Antibody Fv design against a Treponema phagedenis helix-turn-helix protein

The target is a DNA-binding helix-turn-helix protein from Treponema phagedenis, possibly a single domain of it. The site spans helices and adjoining loops, with one stretch rich in arginine and glutamate and another around an exposed glutamine and tyrosine.

Target sequence: MSDEFYNFSEILAKNLKRLRRRENISQMELALRANLSTTFINSIENQQRWVSPSTLSKLAKSLQAYPHELFLSDDAPQNTFTGNSEHQHMITELRDILEKYT

Starting Fv: VH: QVQLVQSGAEVKKPGSSVKVSCKTSGGTFSSYPINWVRQAPGQGPEWMGRVSPYWDTTNYAQKFQGRITITADKSTSTAYMELSSLTSEDTAIYYCARHREYGYVVGLAYWGQGTLVTVSS VL: QSVLTQPPSASGTPGQRVTISCSGSSSNIGSNYVNWYQHLPGTAPKLLMSSNDERASGVPARFSGSKSGTSASLAISGLRSEDEADYYCASNESGLYGWVFGGGTKLTVL

Folding the sequences together gives this model.
Amino acid sequence: MSDEFYNFSEILAKNLKRLRRRENISQMELALRANLSTTFINSIENQQRWVSPSTLSKLAKSLQAYPHELFLSDDAPQNTFTGNSEHQHMITELRDILEKYT
Amino acid sequence: QVQLVQSGAEVKKPGSSVKVSCKTSGGTFSSYPINWVRQAPGQGPEWMGRVSPYWDTTNYAQKFQGRITITADKSTSTAYMELSSLTSEDTAIYYCARHREYGYVVGLAYWGQGTLVTVSS
Amino acid sequence: QSVLTQPPSASGTPGQRVTISCSGSSSNIGSNYVNWYQHLPGTAPKLLMSSNDERASGVPARFSGSKSGTSASLAISGLRSEDEADYYCASNESGLYGWVFGGGTKLTVL
């Protein structure tokens, strides 16, 4: 088994970005919804700050998300996130196909 | 896979109300937000509101505030949109829509088949 | 009318590049992301682009999106007859949990 350290700051940052995009909103709009500062949201997404339980609840509610969605992780140890939109589309297409048949 | 199935077309008189249902099947969780969007003939889509069943919250477009009620029944995975005080300007196709459960491409990815509501005297 | 402004029509010949503009304000496009929807008569809208420039599943690479200030643009290169459709931009309105849409652009392939 590979030695797994769960970098919860990285996991939260990635999921916060994903869920903001799902809501089609900026950091500033999320901050407004959650009654937090834009600087605070930016700090979380840059892995510079952690969050309290109440802040997690505000974020999940503001993102219209289940709380567990803030902590989704990749399913494979070698799975890599890329900034390449084409690669991201390819991954999504595969998941769409699998979802269709499950 | 997620599917949204809406109730059938309706013909209504001015001043009455309509209630459109949207049943979600498939997917892992039944309490994701459901959005309502309508499209009148010759016009672009118009967002009406949403219900978030997990948080038990609703949001309505200002234009419809006071005339619209959006609800959800978690046990049947069904959302409802009721619009009152109908006029001929409310004649449109009404859609329910929601985001994907996962993936990187986001936005309203799943749409119901649409419900035509015709308001005529 | 529509919160976001689009030209009502656009046209091109096969192989051309066509752009469709979408104009908003600081409270929508200027602050938030832009999506694009493709709409064929008799069907529900189909998500085409998200997050300004990310293509939805199954969308060819010849579709691209961009945003600058309070405006957004959808570009279609290598135009094909199958691209003939209505195209709608969408964004969120700041301070509200709400979507705003453009009035649509009917693209004709000549």
């Amino acid at each position: 088994m590979s030695d797994e350290f769960y970098n919860f700051s990285e996991i939260l940052a990635k999921n916060l970005k994903r869920l903001r995009r799902r809501e089609n909103i900026s950091q500033m709009e999320l901050a407004l919804r959650a009654n937090l500062s834009t600087t605070f949201i930016n700090s979380i997404e840059n892995q510079q700050r952690w969050v309290s339980p109440s802040t997690l609840s505000k974020l999940a509610k503001s993102l219209q998300a289940y709380p567990h969605e803030l902590f989704l992780s990749d399913d494979a140890p070698q799975n890599t996130f890329t900034g390449n939109s084409e690669h991201q589309h390819m991954i999504t297409e595969l998941r769409d196909i699998l979802e269709k048949y499950t | 896979q997620v599917q949204l199935v809406q109730s059938g077309a309706e013909v209504k008189k001015p001043g009455s109300s309509v209630k459109v249902s949207c049943k979600t099947s498939g997917g892992t969780f039944s309490s994701y937000p459901i959005n309502w969007v309508r499209q009148a003939p010759g016009q672009g889509p118009e967002w009406m509101g949403r219900v978030s069943p997990y948080w038990d919250t609703t949001n309505y477009a200002q234009k419809f505030q006071g005339r619209i009620t959006i609800t959800a029944d978690k046990s049947t995975s069904t959302a409802y949109m009721e619009l009152s005080s109908l006029t001929s300007e409310d004649t449109a196709i009404y859609y329910c829509a929601r985001h994907r459960e996962y993936g990187y491409v986001v936005g309203l990815a799943y749409w119901g088949q649409g419900t035509l509501v015709t308001v005529s005297s | 009318q529509s919160v976001l402004t689009q030209p009502p029509s656009a046209s091109g010949t096969p192989g051309q590049r066509v752009t469709i503009s979408c104009s908003g304000s600081s409270s929508n496009i200027g602050s938030n992301y832009v999506n694009w929807y493709q709409h064929l008569p008799g069907t529900a809208p189909k998500l085409l682009m998200s997050s300004n420039d990310e293509r939805a599943s199954g969308v060819p690479a010849r579709f691209s999106g961009s945003k600058s200030g309070t405006s957004a643009s959808l570009a279609i290169s290598g135009l094909r007859s199958e691209d003939e459709a209505d195209y709608y931009c969408a964004s969120n309105e700041s301070g509200l949990y709400g979507w705003v849409f453009g009035g649509g652009t009917k693209l004709t392939v000549l």

Binder residues are marked HC (heavy chain) or LC (light chain), and unmarked residues belong to the target. Numbering is sequential along each chain. All structures and binding effects here are computed, not measured. Each round alters the baseline, the best design so far.

Round 1 tries HC Arg50Asp + HC Tyr110Asn + LC Ser91Tyr. HC Arg50 pairs with Glu23, rests on Gln64 and sits near the like-charged Arg33. HC Tyr110 has no steady contact, and LC Ser91 grazes Asn24. Predicted engagement with the target fades. No reliable pose emerges, but an aspartate facing Glu23 could turn attraction into repulsion.

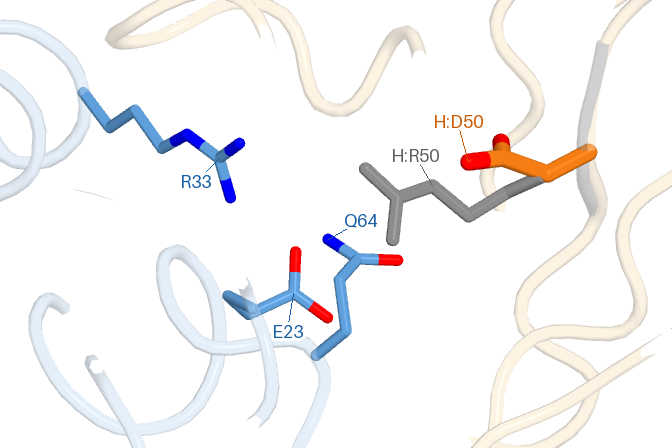
HC Arg50Asp overlaid on the earlier pose near Glu23, Arg33 and Gln64, with the old side chain gray, the new one orange and target residues blue. These views use one predicted model apiece and draw its polar contacts as dashes; a bond that most other predictions lack is treated as absent in the text.

Round 2 tests HC Val106Thr + LC Ser31Gly + LC Glu54Asp. The valine lies against Arg21 and Arg22, the serine's backbone hydrogen-bonds to Ser26, and the glutamate forms a salt bridge with Arg21. The computed binding verdict is steady, and the baseline stays. The threonine packs only on Arg21, but the backbone bond and salt bridge survive, which probably explains the tolerance.

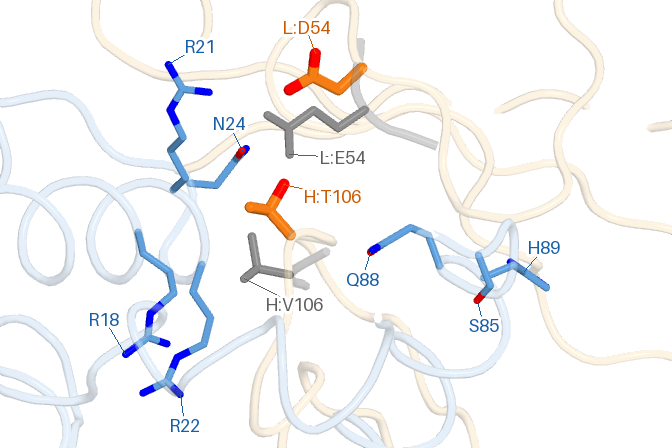
HC Val106Thr and LC Glu54Asp near Arg18, Arg21 and Arg22.

Round 3 brings HC Arg100Asn + LC Ser31Gly + LC Ser94Lys. HC Arg100 brushes Arg22, LC Ser31 bonds to Ser26, and LC Ser94 brushes Glu29. Following these changes, the binder is expected to bind more tightly, and it becomes the baseline. All three new residues touch the target only lightly, so contacts do not explain the gain. Less positive charge near Arg22 and more near Glu29 may help.

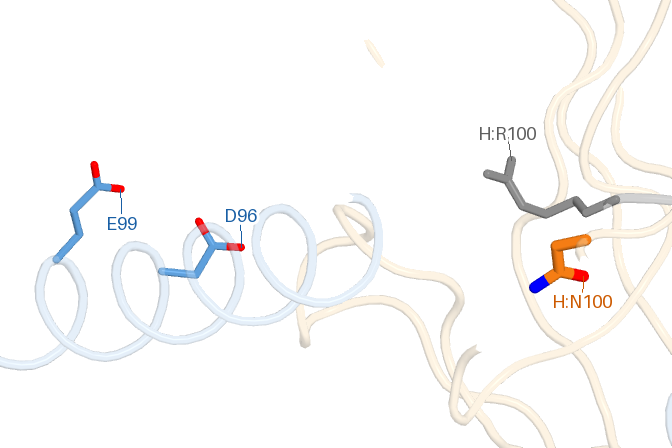
HC Arg100Asn with Asp96 and Glu99.

Round 4 combines HC Tyr32His + HC Tyr54Lys. Both tyrosines pack on Tyr66, with HC Tyr32 also reaching Glu69 and HC Tyr54 reaching Pro67. The variant is dropped, with far worse predicted binding. Its pose is uncertain, though a flexible, charged lysine seems a poor substitute for a ring against Tyr66 and Pro67.

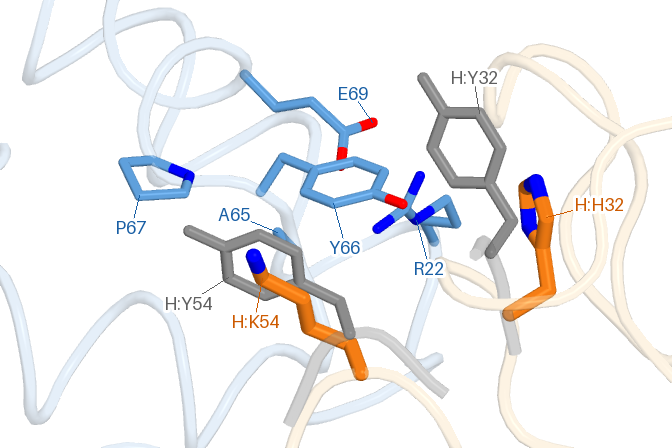
HC Tyr54Lys and HC Tyr32His around Tyr66, Pro67 and Glu69.

Round 5 makes HC Phe29Leu + LC Ser57Ala + LC Ser91Leu. The phenylalanine rests on Tyr66 and His68, LC Ser57 has no lasting contact, and LC Ser91 skims Asn24. Relative to the baseline, the modelled interaction is much weaker, with no dependable pose. As in round 1, a larger side chain at LC 91 may crowd its neighbours.

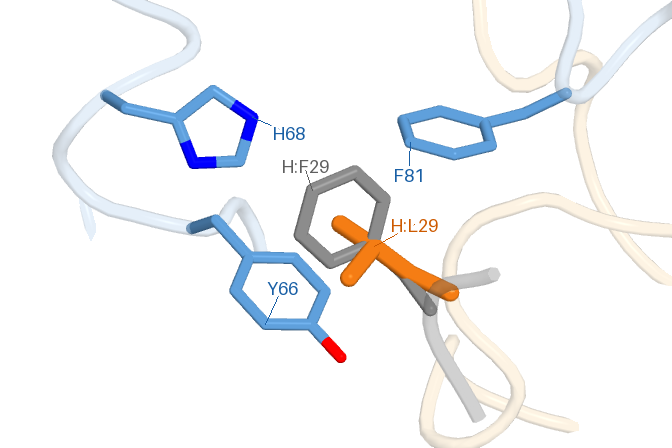
HC Phe29Leu overlaid on the earlier pose beside Tyr66, His68 and Phe81.

Round 6 introduces HC Glu101Thr + HC Val106Glu + LC Val34Asp. HC Glu101 lightly touches Arg18, Arg22 and Glu69, HC Val106 packs on Arg21 and Arg22, and LC Val34 grazes Asn24. With these changes, engagement is predicted to be severely impaired. The complex cannot be placed with confidence. Charging two valine positions may disturb loop packing, even with arginines nearby.

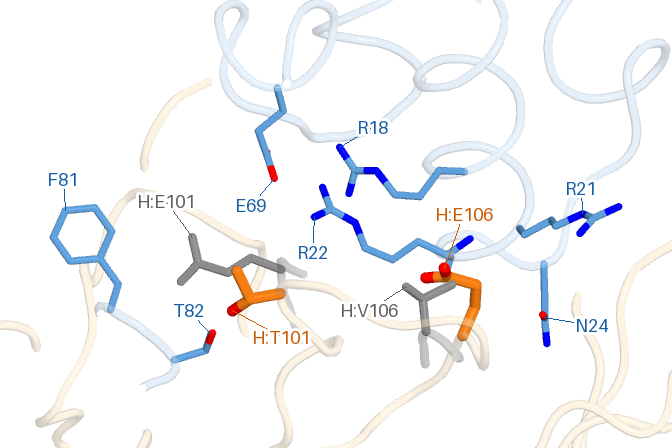
HC Glu101Thr and HC Val106Glu overlaid on the earlier pose near Arg18, Arg21 and Arg22.

Round 7 tries HC Tyr54Ile + LC Trp99Ser. The tyrosine covers Tyr66 and Pro67, and the tryptophan lies against Asn24. Modelled engagement fades. The isoleucine meets Ala65 and Tyr66, the serine loses contact, and the pose shifts. New hydrogen bonds to Gln64 and Arg33 apparently cannot offset lost packing on Pro67 and the loss of HC Ser31's backbone bond to Tyr66.

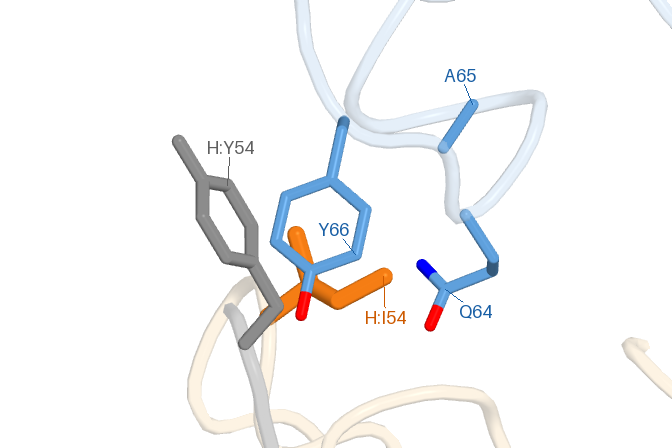
HC Tyr54Ile near Gln64, Ala65 and Tyr66, with the old binder overlaid on the new pose.

Round 8 tests HC Asn100Leu + LC Gly95Ser + LC Leu96Arg. The asparagine skims Arg22, the glycine's backbone bonds to Glu29, and the leucine brushes Glu29 and Arg33. The predicted verdict is much worse binding, and no trustworthy pose results. The loop may need glycine's flexibility to reach Glu29, or the new arginine may repel Arg33.

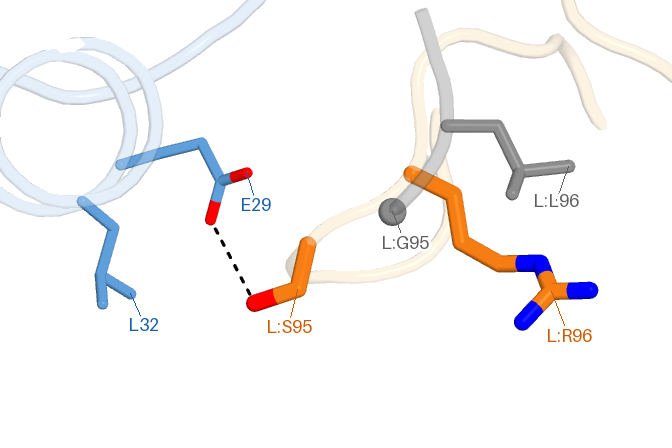
LC Gly95Ser and LC Leu96Arg beside Glu29 and Leu32.

Round 9 pairs HC Ser31Phe + LC Leu96Tyr. The serine bonds to Tyr66 through its backbone, while the leucine lies at the edge of Glu29 and Arg33. The binder is then expected to bind less tightly. Both rings merely keep the old contacts. Elsewhere LC Tyr97 leaves Ser62, while contacts appear with Arg18, Arg21 and Gln64, so the cause is unclear.

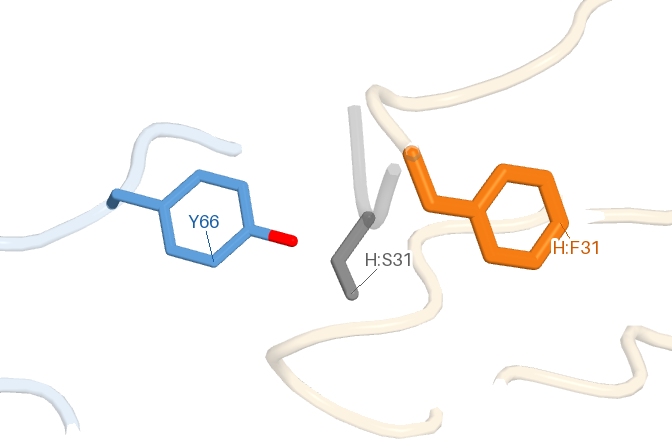
HC Ser31Phe beside Tyr66, with the old binder overlaid on the new pose.

Round 10 brings HC Ser31Gly + HC Tyr104Gly + LC Asn32Lys. HC Ser31 has its backbone bond to Tyr66, HC Tyr104 has no stable contact, and LC Asn32 bonds to the Ser26 backbone. The variant is a keeper, predicted to bind far better, and becomes the baseline. HC Gly31 retains the bond, and the lysine forms a salt bridge with Glu29 while packing on Asn24 and bonding to its backbone. The pose shifts, giving up some packing on Arg22 and Ile25, but the HC Gly103 backbone now bonds to Arg18 and LC Ser51 to Arg21. The new charge pair and a slimmer HC loop that can approach the arginines plausibly both contribute.

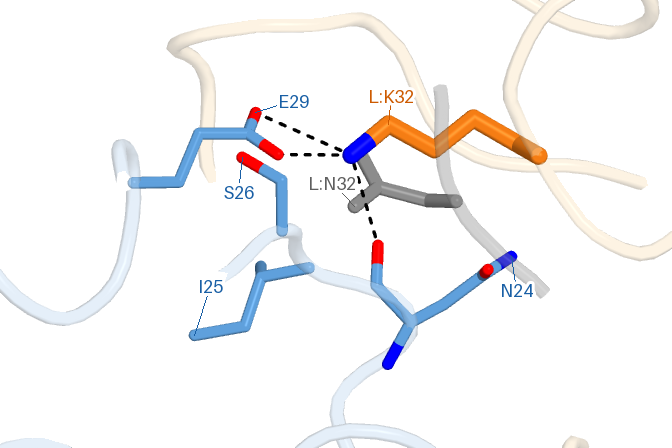
LC Asn32Lys with Asn24, Ile25, Ser26 and Glu29.

Round 11 makes HC Trp55His + HC Asn100Lys + LC Tyr33Trp. The tryptophan spans Ala60, Lys61, Gln64 and Pro67 and bonds to the Ala65 backbone. The asparagine grazes Arg22, and the tyrosine engages Arg21 and Asn24. Against the baseline, the computed interaction is weaker. The histidine misses Pro67, but the other contacts persist. Restoring positive charge near Arg22 may be costly, which would fit round 3.

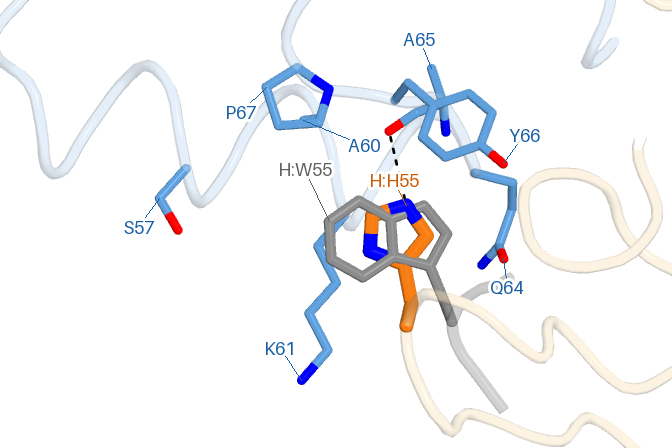
HC Trp55His among Ala60, Lys61, Gln64, Ala65 and Pro67.

Round 12 combines HC Tyr54Leu + LC Glu54Thr + LC Tyr97His. HC Tyr54 packs on Tyr66 and Pro67, LC Glu54 pairs with Arg21, and LC Tyr97 rests on Arg33. If the binder takes these on, its predicted engagement is impaired. The histidine adds a hydrogen bond to Arg33, but the salt bridge disappears, and neither HC Leu54 nor HC Trp55 packs on Pro67. Those losses probably outweigh the gain.

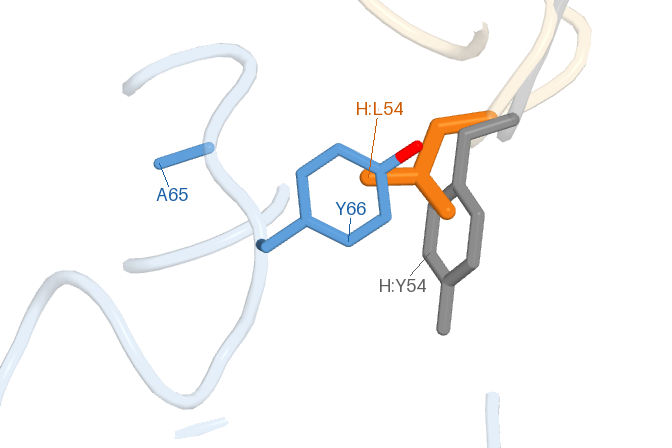
HC Tyr54Leu near Ala65 and Tyr66, with the old binder overlaid on the new pose.

Round 13 introduces HC Ser30Leu + HC Gly104Asn + LC Ser51Glu. HC Ser30 brushes Tyr66, HC Gly104 skims Arg18, Arg21 and Arg22, and LC Ser51 bonds to Arg21. Engagement fades sharply in the prediction. The leucine packs on Tyr66 and the glutamate pairs with Arg21, yet the pose moves and the backbone bonds to Tyr66 and Arg18 break. A side chain at HC 104 may keep its loop from settling close.

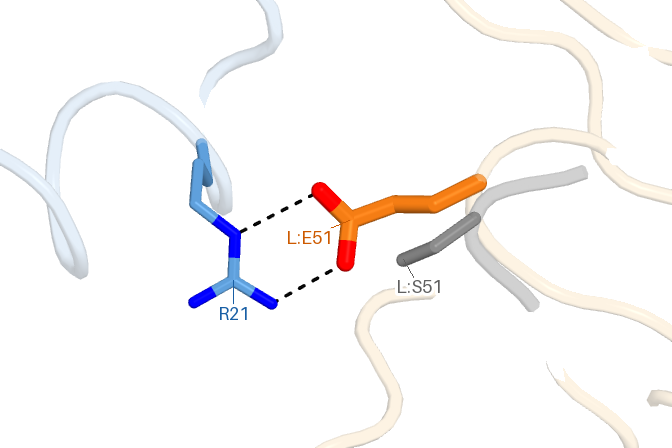
LC Ser51Glu beside Arg21.

Round 14 tries HC Thr28Pro + HC Ser52Glu + HC Tyr102Glu. The threonine has no steady contact, the serine bonds to Gln64, and the tyrosine rests on Gln78. The modelled verdict is much worse binding. HC Glu52 only packs on Gln64, and the other two make no lasting contact. The pose shifts, and HC Gly31 and HC Tyr32 both release Tyr66, perhaps because the proline reshapes their loop or the longer glutamate pushes the target away.

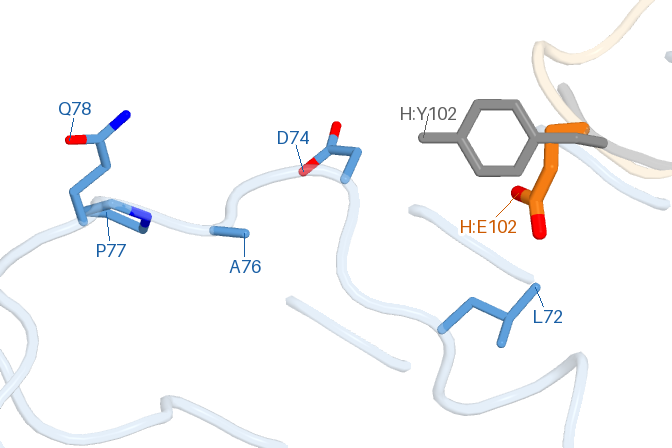
HC Tyr102Glu near Leu72, Asp74, Pro77 and Gln78.

Round 15 tests HC Tyr32Trp + HC Tyr54Leu. HC Tyr32 packs on Tyr66 and Glu69 and hydrogen-bonds to the latter, while HC Tyr54 covers Tyr66 and Pro67. The binder is now expected to bind far less tightly, and its pose is unresolved. Tryptophan may be too bulky here, compounding the loss of the HC 54 ring.

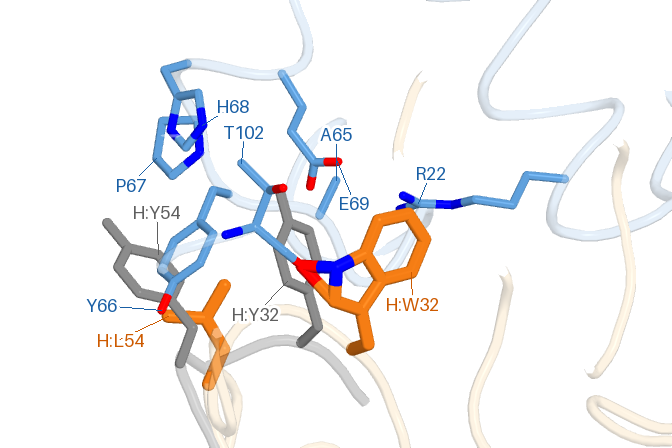
HC Tyr32Trp and HC Tyr54Leu around Tyr66, Pro67 and Glu69.

Round 16 makes HC Phe29Thr + HC Gly31Ile + HC Trp55Val. The phenylalanine touches Tyr66 and His68, the glycine's backbone bonds to Tyr66, and the tryptophan covers the patch from Ala60 to Pro67. The variant shows no predicted gain or loss, so the baseline stands. The threonine loses contact, but the isoleucine keeps the backbone bond. The valine packs on Lys61 and Gln64 and bonds to Lys61 through its backbone, while HC Thr57 gains packing on Gln64. Neither original ring appears essential.

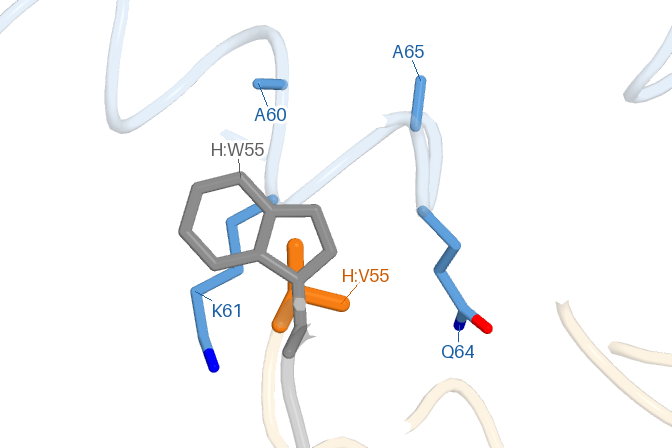
HC Trp55Val near Ala60, Lys61, Gln64 and Ala65, with the old binder overlaid on the new pose.

Round 17 pairs HC Tyr32His + HC Thr57Ile. The tyrosine engages Tyr66 and Glu69, and the threonine hydrogen-bonds to Gln64. Relative to the baseline, the predicted interaction is stronger, and both changes are kept. The histidine only grazes its partners, whereas the isoleucine packs on Lys61 and Gln64, whose carbon stems plausibly suit a nonpolar neighbour. Since histidine is tolerated here, HC Tyr54Lys is the likelier culprit in round 4.

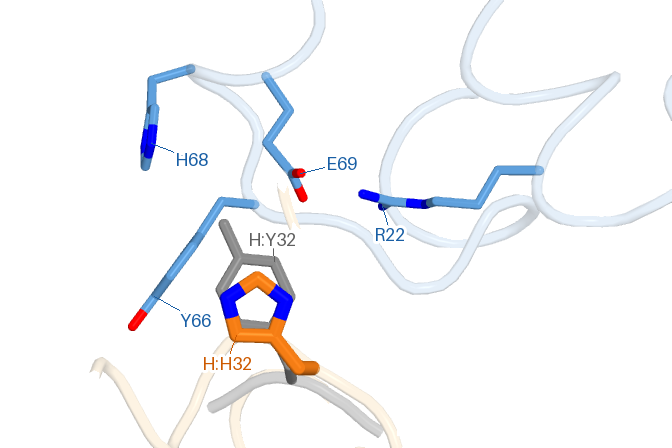
HC Tyr32His near Arg22, Tyr66, His68 and Glu69.

The best design carries the changes from rounds 3, 10 and 17. It has a confidently modelled interface and is predicted to bind far better than the start.

Final Fv: VH: QVQLVQSGAEVKKPGSSVKVSCKTSGGTFSGHPINWVRQAPGQGPEWMGRVSPYWDITNYAQKFQGRITITADKSTSTAYMELSSLTSEDTAIYYCARHNEYGGVVGLAYWGQGTLVTVSS VL: QSVLTQPPSASGTPGQRVTISCSGSSSNIGGKYVNWYQHLPGTAPKLLMSSNDERASGVPARFSGSKSGTSASLAISGLRSEDEADYYCASNEKGLYGWVFGGGTKLTVL

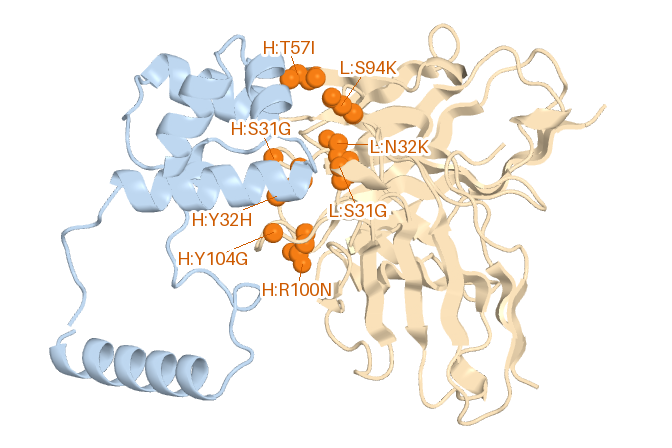
The final complex, with the target pale blue, the binder pale orange and side chains that differ from the start as orange spheres.

The predictions favor a binder that holds both parts of the site, although grouped changes leave individual credit uncertain. On one side, Tyr66 and Pro67 appear to want a ring at HC 54, since every variant replacing it fares worse, along with a backbone hydrogen bond from HC 31. Lys61 and Gln64 suit nonpolar packing from HC 55 and HC 57, with a small residue at HC 52.

On the other side, the favored charges are complementary: HC Arg50 for Glu23, LC Lys32 for Glu29, and an acid at LC 54 for Arg21. LC Tyr33 and HC Val106 pack on Arg21 and Asn24, and glycines at HC 104 and LC 95 bond through their backbones to Arg21 and Glu29. The predictions argue against positive charge at HC 100, bulk at LC 91, acids at HC 106 and LC 34, and new side-chain contacts that come at the cost of backbone bonds.